# Fitting a minibinder to a stress-response A/B barrel protein

The site on this stress-response A/B barrel domain-containing protein from Flavobacteriaceae posed a mixed chemical problem. Nonpolar side chains on helices and strands lay among lysines and acidic residues, so a binder had to cover greasy surface without stranding charged groups away from water.

Target sequence, possibly one domain of the protein: MMSFFHNSAPCIPTTFEAKMKYIKHMKTIATILWFSLSLLGVHQGHSQQQTVIHPDGPFTKMLLFKWNEQVTPEQKDHMTDLFEDLVKEVQGFDSFEIMELTHSHRFETAFVLKFSSGAAEKTYREHPKHQQLGQLGPLLVKDFQEVKY

Starting minibinder, 68 residues: NEEVDRFIEYVIDKGYDISYDEVERTAEELIEKYNDEEITEKVKRFMELYKEQMREYIKDYFEGKISQ

Backbone model:
């Protein structure tokens, strides 16, 4: 069952690939509607917050970035310092790691965030230092995607 | 111009699931290929809207207005 090596039956996607495909499809549909409305001049700053409560247990959030060309190391440090402060200040924000992506065509870096609970992630999102990223992010980041596991 | 219109429709259809650099490169290639004032203006106007929407998307995400 694990290894289907024949043309007549598709390989069952791994859980990761299946999850990524469905997440991408769902985000693409919502993104098209949001982006299309913005292009037609009908843009509302509505929050499309998920109504789905995160699992009680631990989960991972990955933020994928490509930096603007003129961003300096000091500006990147400012952004990463805010995340380091958030790890210290938000109970249940367990870790923050930076991974450089050398084989991605689209993204240069990944910020890997681990939370012990959905409540911790909510506190993180609502924290004043996270709100500061709303001003800093669009200045420093030209391409962005969020992925949850 | 059909090719320019297809490009714009493609980017809108992909939304945020397309590489920013790919969109920018393709726009530059179309401008160079056709070397036409009306096509250049149309593509540049689209690119300005696309760049602005990307910046607003990133801003809204970090402000907690959108999330996935």
């Amino acid at each position: 069952m694990m290894s289907f090596f024949h043309n007549s039956a598709p390989c069952i996607p791994t859980t990761f690939e299946a999850k990524m495909k469905y997440i991408k499809h769902m985000k693409t549909i919502a993104t098209i509607l949001w982006f299309s409305l913005s292009l037609l001049g009908v843009h509302q700053g509505h929050s499309q917050q998920q109504t789905v409560i995160h699992p009680d247990g631990p989960f991972t959030k990955m933020l994928l970035f490509k930096w603007n060309e003129q961003v300096t190391p000091e500006q990147k440090d400012h952004m990463t310092d805010l995340f380091e402060d958030l790890v210290k200040e938000v109970q249940g924000f367990d870790s923050f790691e930076i991974m450089e992506l050398t084989h991605s065509h689209r993204f240069e870096t990944a910020f890997v965030l681990k939370f012990s609970s959905g409540a911790a992630e909510k506190t993180y999102r609502e924290h004043p230092k996270h709100q500061q990223l709303g001003q800093l992010g669009p200045l420093l980041v030209k391409d962005f995607q969020e992925v949850k596991y | 111009n059909e090719e320019v219109d297809r490009f714009i429709e493609y980017v809108i259809d992909k939304g945020y699931d397309i590489s920013y650099d790919e969109v920018e490169r393709t726009a530059e290639e179309l401008i160079e290929k056709y070397n036409d004032e009306e096509i250049t203006e149309k593509v540049k106007r689209f690119m300005e809207l696309y760049k602005e929407q990307m910046r607003e998307y990133i801003k809204d995400y970090f402000e907690g207005k959108i999330s996935q």

All structures and binding effects described here were predicted by computer, not measured.

At the start, the binder's third helix laid Y57, I58, Y61 and F62 around target F144. Its second helix set Y20 against target K142 and D143, while binder D21 formed salt bridges with target K66 and K142. Each variant was built from, and compared with, the incumbent, the best design up to that point.

## F62Y

F62Y underperformed the starting design in silico and was dropped. Binder F62, on helix 3, had nestled against target F65, L133, G137 and F144. Tyrosine adds a hydroxyl, which is costly to bury without a hydrogen-bond partner. That may have been the trouble, but the variant could not be placed reliably on the target.

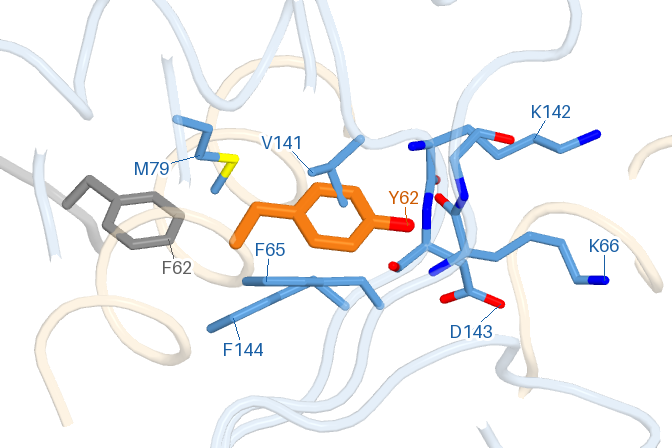
F62Y laid onto the earlier pose near target F65 and F144, with the old side chain gray, the new one orange and target residues blue. The close-ups each come from a single predicted structure, whose polar contacts are dashed; a bond that most other predictions lack is treated as absent in the text.

## D17N

D17N was predicted to be tolerated, and the incumbent stayed. Aspartate and asparagine at this binder loop position both only grazed target R106 and Q145, although the pose shifted. The negative charge apparently contributed little, even near an arginine.

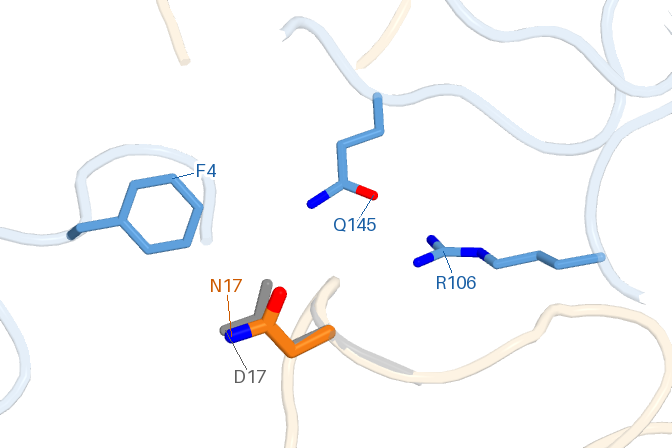
D17N near target R106 and Q145, with the old binder laid onto the new pose.

## I58L

With I58L, the binder was less likely to bind, by the model, so isoleucine stayed. Binder I58 had fitted against target G137, P138, V141 and F144, whereas the leucine variant had no dependable pose. The two side chains are equally large but branch at different carbons, suggesting that shape mattered here beyond hydrophobicity.

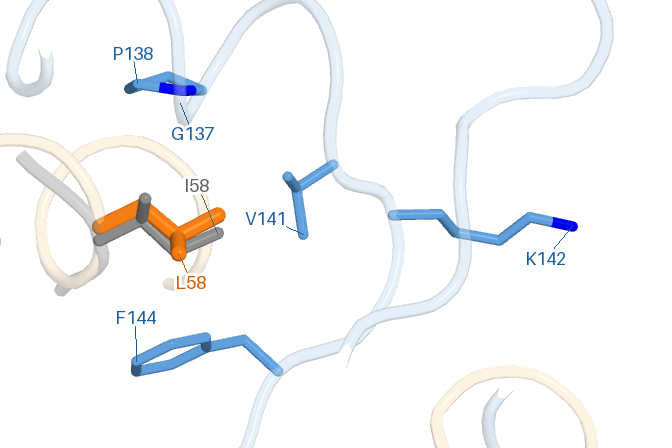
I58L beside target G137, P138, V141 and F144.

## R55K

R55K outperformed the incumbent in silico and replaced it. On binder helix 3, arginine had leaned on target P138, while lysine kept the positive charge but only brushed the proline. The pose shifted, and binder F62 lost its packing against target F144. These thinner contacts did not explain the gain.

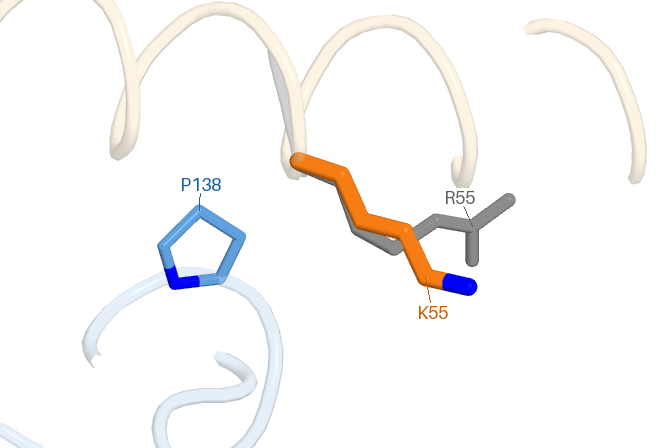
R55K near target P138, with the old binder laid onto the new pose.

## E63L

E63L was predicted to be advantageous and was carried forward. The glutamate, late in binder helix 3, had scarcely reached target Q131 and G134. In the adjusted pose, leucine settled onto G134. Glycine leaves an exposed patch on a helix, which a nonpolar side chain can probably cover more cheaply than a carboxylate that must shed water.

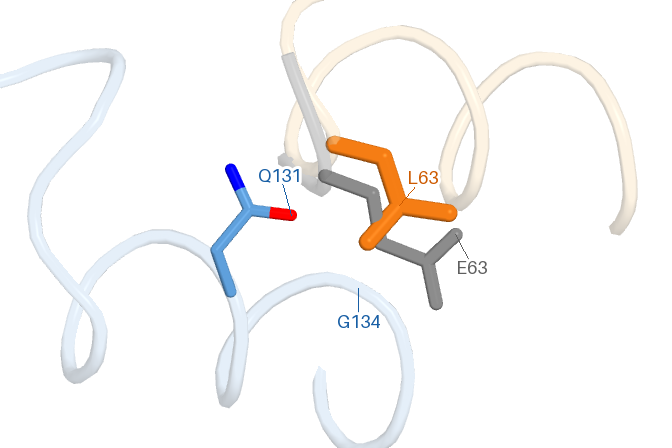
E63L beside target Q131 and G134.

## L49V

By the model, L49V was about as likely to bind as the incumbent, and it was not kept. Leucine at this helix 3 position had no consistent target partner, while valine met target F35 in a shifted pose. An added nonpolar contact was not enough by itself.

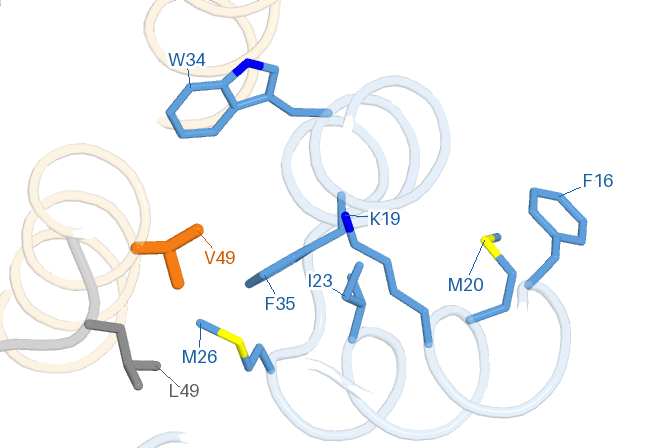
L49V near target M20, I23 and F35.

## M54R

M54R was predicted to be damaging and was discarded. Binder M54, on helix 3, had lightly touched target K142, D143 and F144. As the pose moved, arginine formed a salt bridge with target D143 but also approached the positive target R106. Repulsion and the cost of desolvating the charge plausibly outweighed the new pairing.

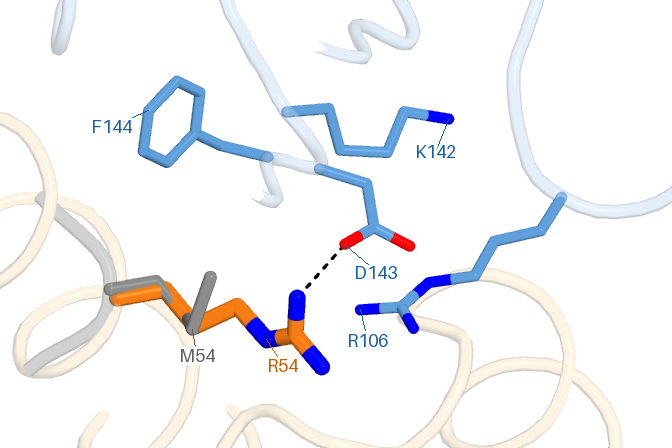
M54R among target R106, K142, D143 and F144.

## E9D, I66V and S67E

Together, E9D, I66V and S67E outperformed the incumbent in silico, and all three were kept. Binder position 9, on helix 1, lacked a stable target contact before and after. In the binder's tail, I66 had rested on target L39, and S67 had skimmed target Q49, Q50, E146 and K148. Neither replacement held a contact in the new pose. The contacts therefore left the gain unexplained, and no single mutation could be credited.

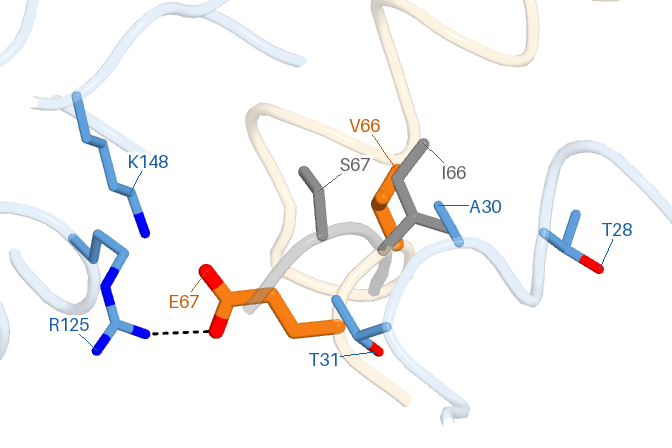
S67E and I66V near target T31, R125 and K148, with the old binder laid onto the new pose.

## D9A

D9A made the binder far less likely to bind, by the model, so aspartate remained. Neither side chain engaged the target consistently, though the pose shifted and binder Q53 came to rest on target M20. The contacts offered no explanation. An acidic residue here may have mattered indirectly, through the binder's own structure or charge distribution.

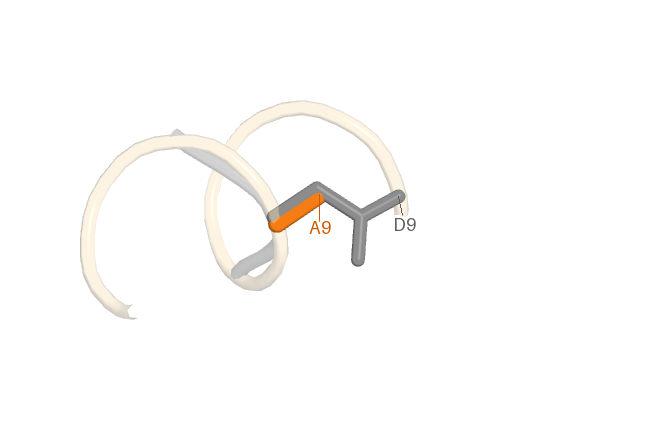
D9A, with the old binder laid onto the new pose and no target residue close enough to draw.

## I8T, E24N, Q53M and E67Q

The combination of I8T, E24N, Q53M and E67Q underperformed badly in silico and was rejected. Binder T8 and Q67 found partners their predecessors lacked, target F16 and W34. Binder M53 firmed up a faint contact with target M20, while N24 lost a faint one with target K142. In the altered pose, binder I12 also reached target M20, and binder R45 paired with target E17. The loss came despite these gains. Removing two negative charges might have contributed, but this was not tested separately.

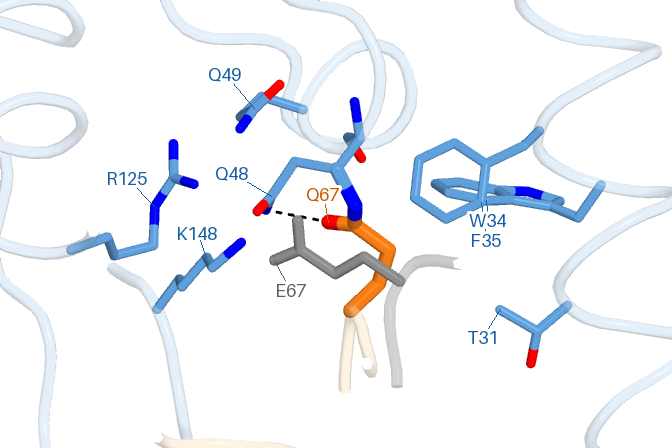
E67Q near target W34, F35 and K148.

## I12P

I12P was predicted to be tolerated, with no advantage, so the incumbent stood. Isoleucine on binder helix 1 had no lasting target contact, whereas proline lay against target M20 and I23 after a change of pose. Proline tends to disrupt helices, so a structural cost may have offset the added packing.

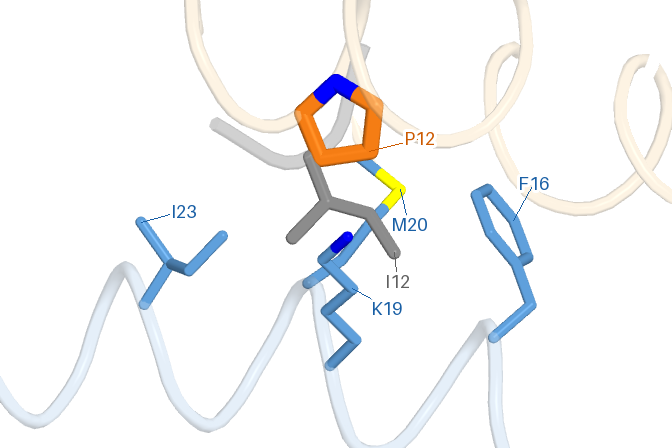
I12P near target F16, M20 and I23.

## Y20L, I58A, Y61H and L63F

Y20L, I58A, Y61H and L63F were jointly predicted to be severely damaging, and none was retained. Binder Y20 had lain on target K142 and D143, I58 beside target P138 and F144, and L63 on target Q131 and G134. Binder Y61 had covered target L63 and F144 while hydrogen-bonding to target E146. No trustworthy pose emerged. Shrinking three contact residues and enlarging another probably spoiled the fit, though the blame could not be divided.

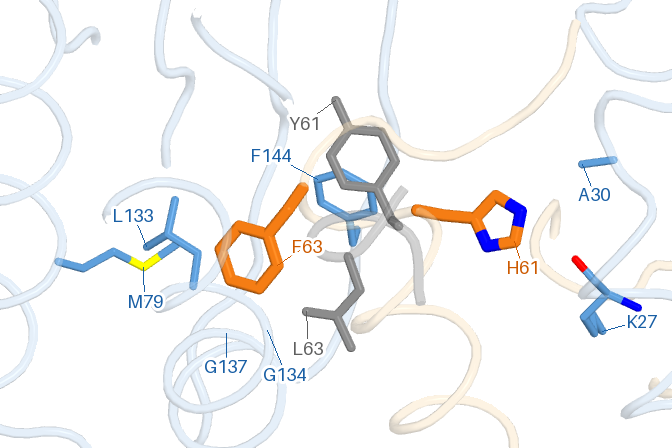
L63F and Y61H laid onto the earlier pose near target L133, G134, G137 and F144.

## Y20W

Y20W heavily underperformed the incumbent in silico, and tyrosine stayed. Tryptophan preserved both the packing on target K142 and D143 and the backbone hydrogen bond to D143. The pose nevertheless moved, bringing binder Q68 against target R125. The larger ring may have seated the binder less well, but the retained contacts did not reveal a cause.

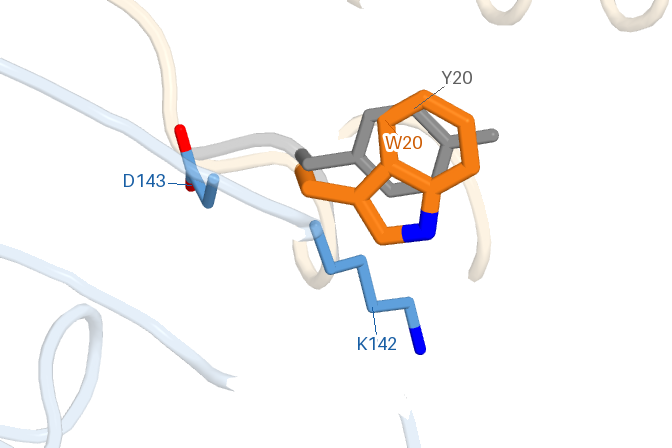
Y20W beside target K142 and D143, with the old binder laid onto the new pose.

## Y20R, E24I, Y61F and L63I

With Y20R, E24I, Y61F and L63I, the binder was much less likely to bind, by the model, and the set was dropped. Its placement was too uncertain to read new contacts. Binder positions 20 and 24 had faced target K142, so adding a positive charge and removing a negative one could have hurt. Binder F61 lacked a hydroxyl for target E146, and I63 changed the shape offered to target G134. These remained possibilities only.

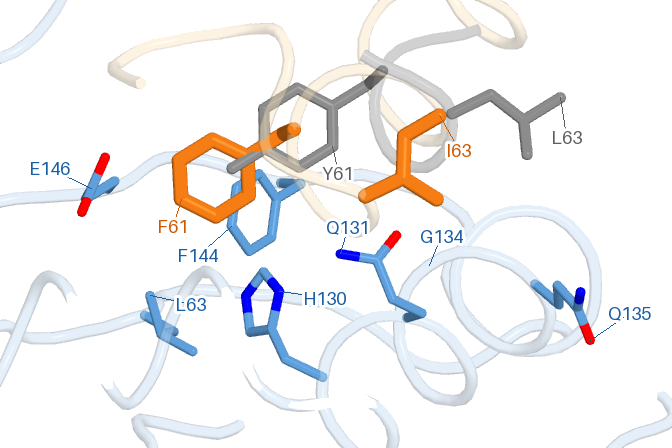
Y61F and L63I near target L63, G134, F144 and E146.

## Y61R

Y61R was predicted to be highly damaging and was set aside. Arginine could in principle pair with target E146, as the tyrosine had through a hydrogen bond, but it lacks an aromatic ring to cover target L63 and F144. No credible pose was found, consistent with a need for both packing and polar contact here.

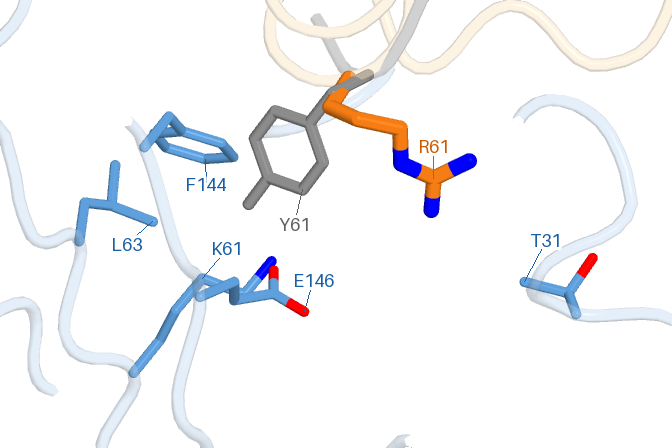
Y61R laid onto the earlier pose near target K61, L63, F144 and E146.

## G15E, Y16H, F46M and Q53K

G15E, Y16H, F46M and Q53K together outperformed the incumbent in silico and took its place. In the binder's loop, position 15 remained clear of the target, and H16 kept the backbone hydrogen bond to target R106. On helix 3, M46 traded packing on target M20 for a glancing touch on target F16, and K53 gave up a slight contact with target M20.

As the pose shifted, binder M54 settled onto target D143. Binder I18 lost its backbone bond to target R106, and binder D21 its salt bridge to target K142. This mixed exchange singled out no mutation as the cause.

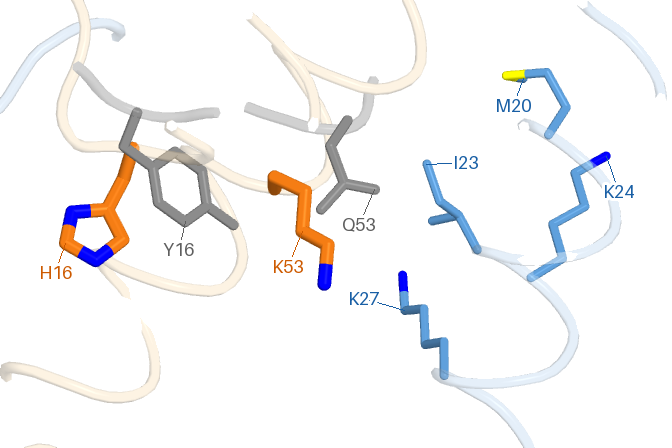
Y16H and Q53K, with target M20, I23, K24 and K27 drawn.

## H16F, Y20T, E52R and K55S

H16F, Y20T, E52R and K55S underperformed by a wide margin in silico, leaving the incumbent unchanged. Binder F16 retained the backbone bond to target R106. Binder T20 kept its contacts with target D143 but exchanged packing on target K142 for a hydrogen bond to that residue's backbone. Binder R52 lost the glutamate's salt bridge to target K27, and S55 loosened the contact with target P138. In the shifted pose, binder D21 and E24 gained salt bridges to target K142, apparently too little to compensate.

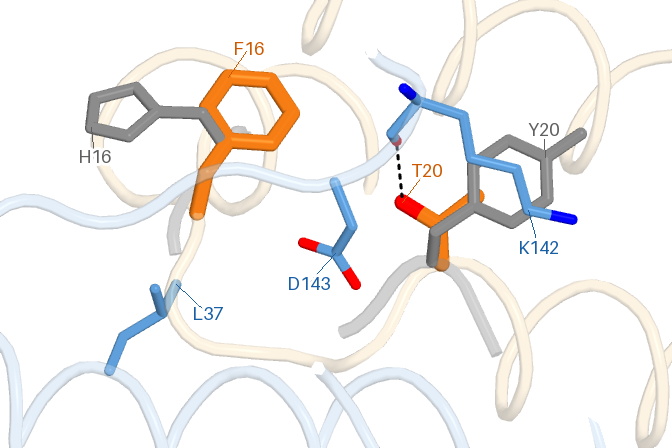
Y20T and H16F near target L37, K142 and D143, with the old binder laid onto the new pose.

## The resulting design

The best design overall carried E9D, G15E, Y16H, F46M, Q53K, R55K, E63L, I66V and S67E. It far outperformed the starting design in silico, and its interface was predicted with confidence.

Final sequence: NEEVDRFIDYVIDKEHDISYDEVERTAEELIEKYNDEEITEKVKRMMELYKEKMKEYIKDYFLGKVEQ

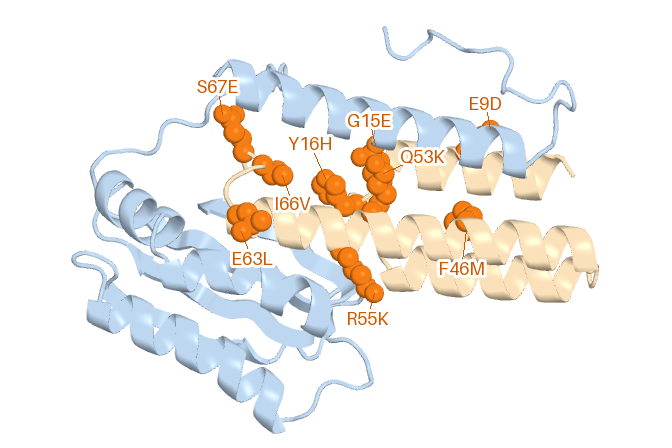
The whole final complex, with the target pale blue, the binder pale orange and side chains that differ from the start as orange spheres.

## What this target wants from a binder

The predictions favored a closely fitted core on binder helix 3: isoleucine at 58 against target P138 and F144, tyrosine at 61 spanning target L63, F144 and E146, and phenylalanine at 62 beside target L133. They also preferred leucine over glutamate at 63, covering target G134, and lysine over arginine at 55.

Around that core, they favored binder tyrosine at 20 against target K142 and D143, methionine rather than arginine at 54, and aspartate rather than alanine at 9, although that position made no stable contact. Salt bridges from binder D21 to target K66 and from binder E52 to target K27 were present in the final model, but neither was tested alone.

The predictions argued against even conservative swaps such as I58L, F62Y and Y20W, against replacing the ring at binder position 61 with arginine, and against bringing a positive charge close to target R106. Extra contacts around target F16, M20 and F35 did not reliably improve predicted binding.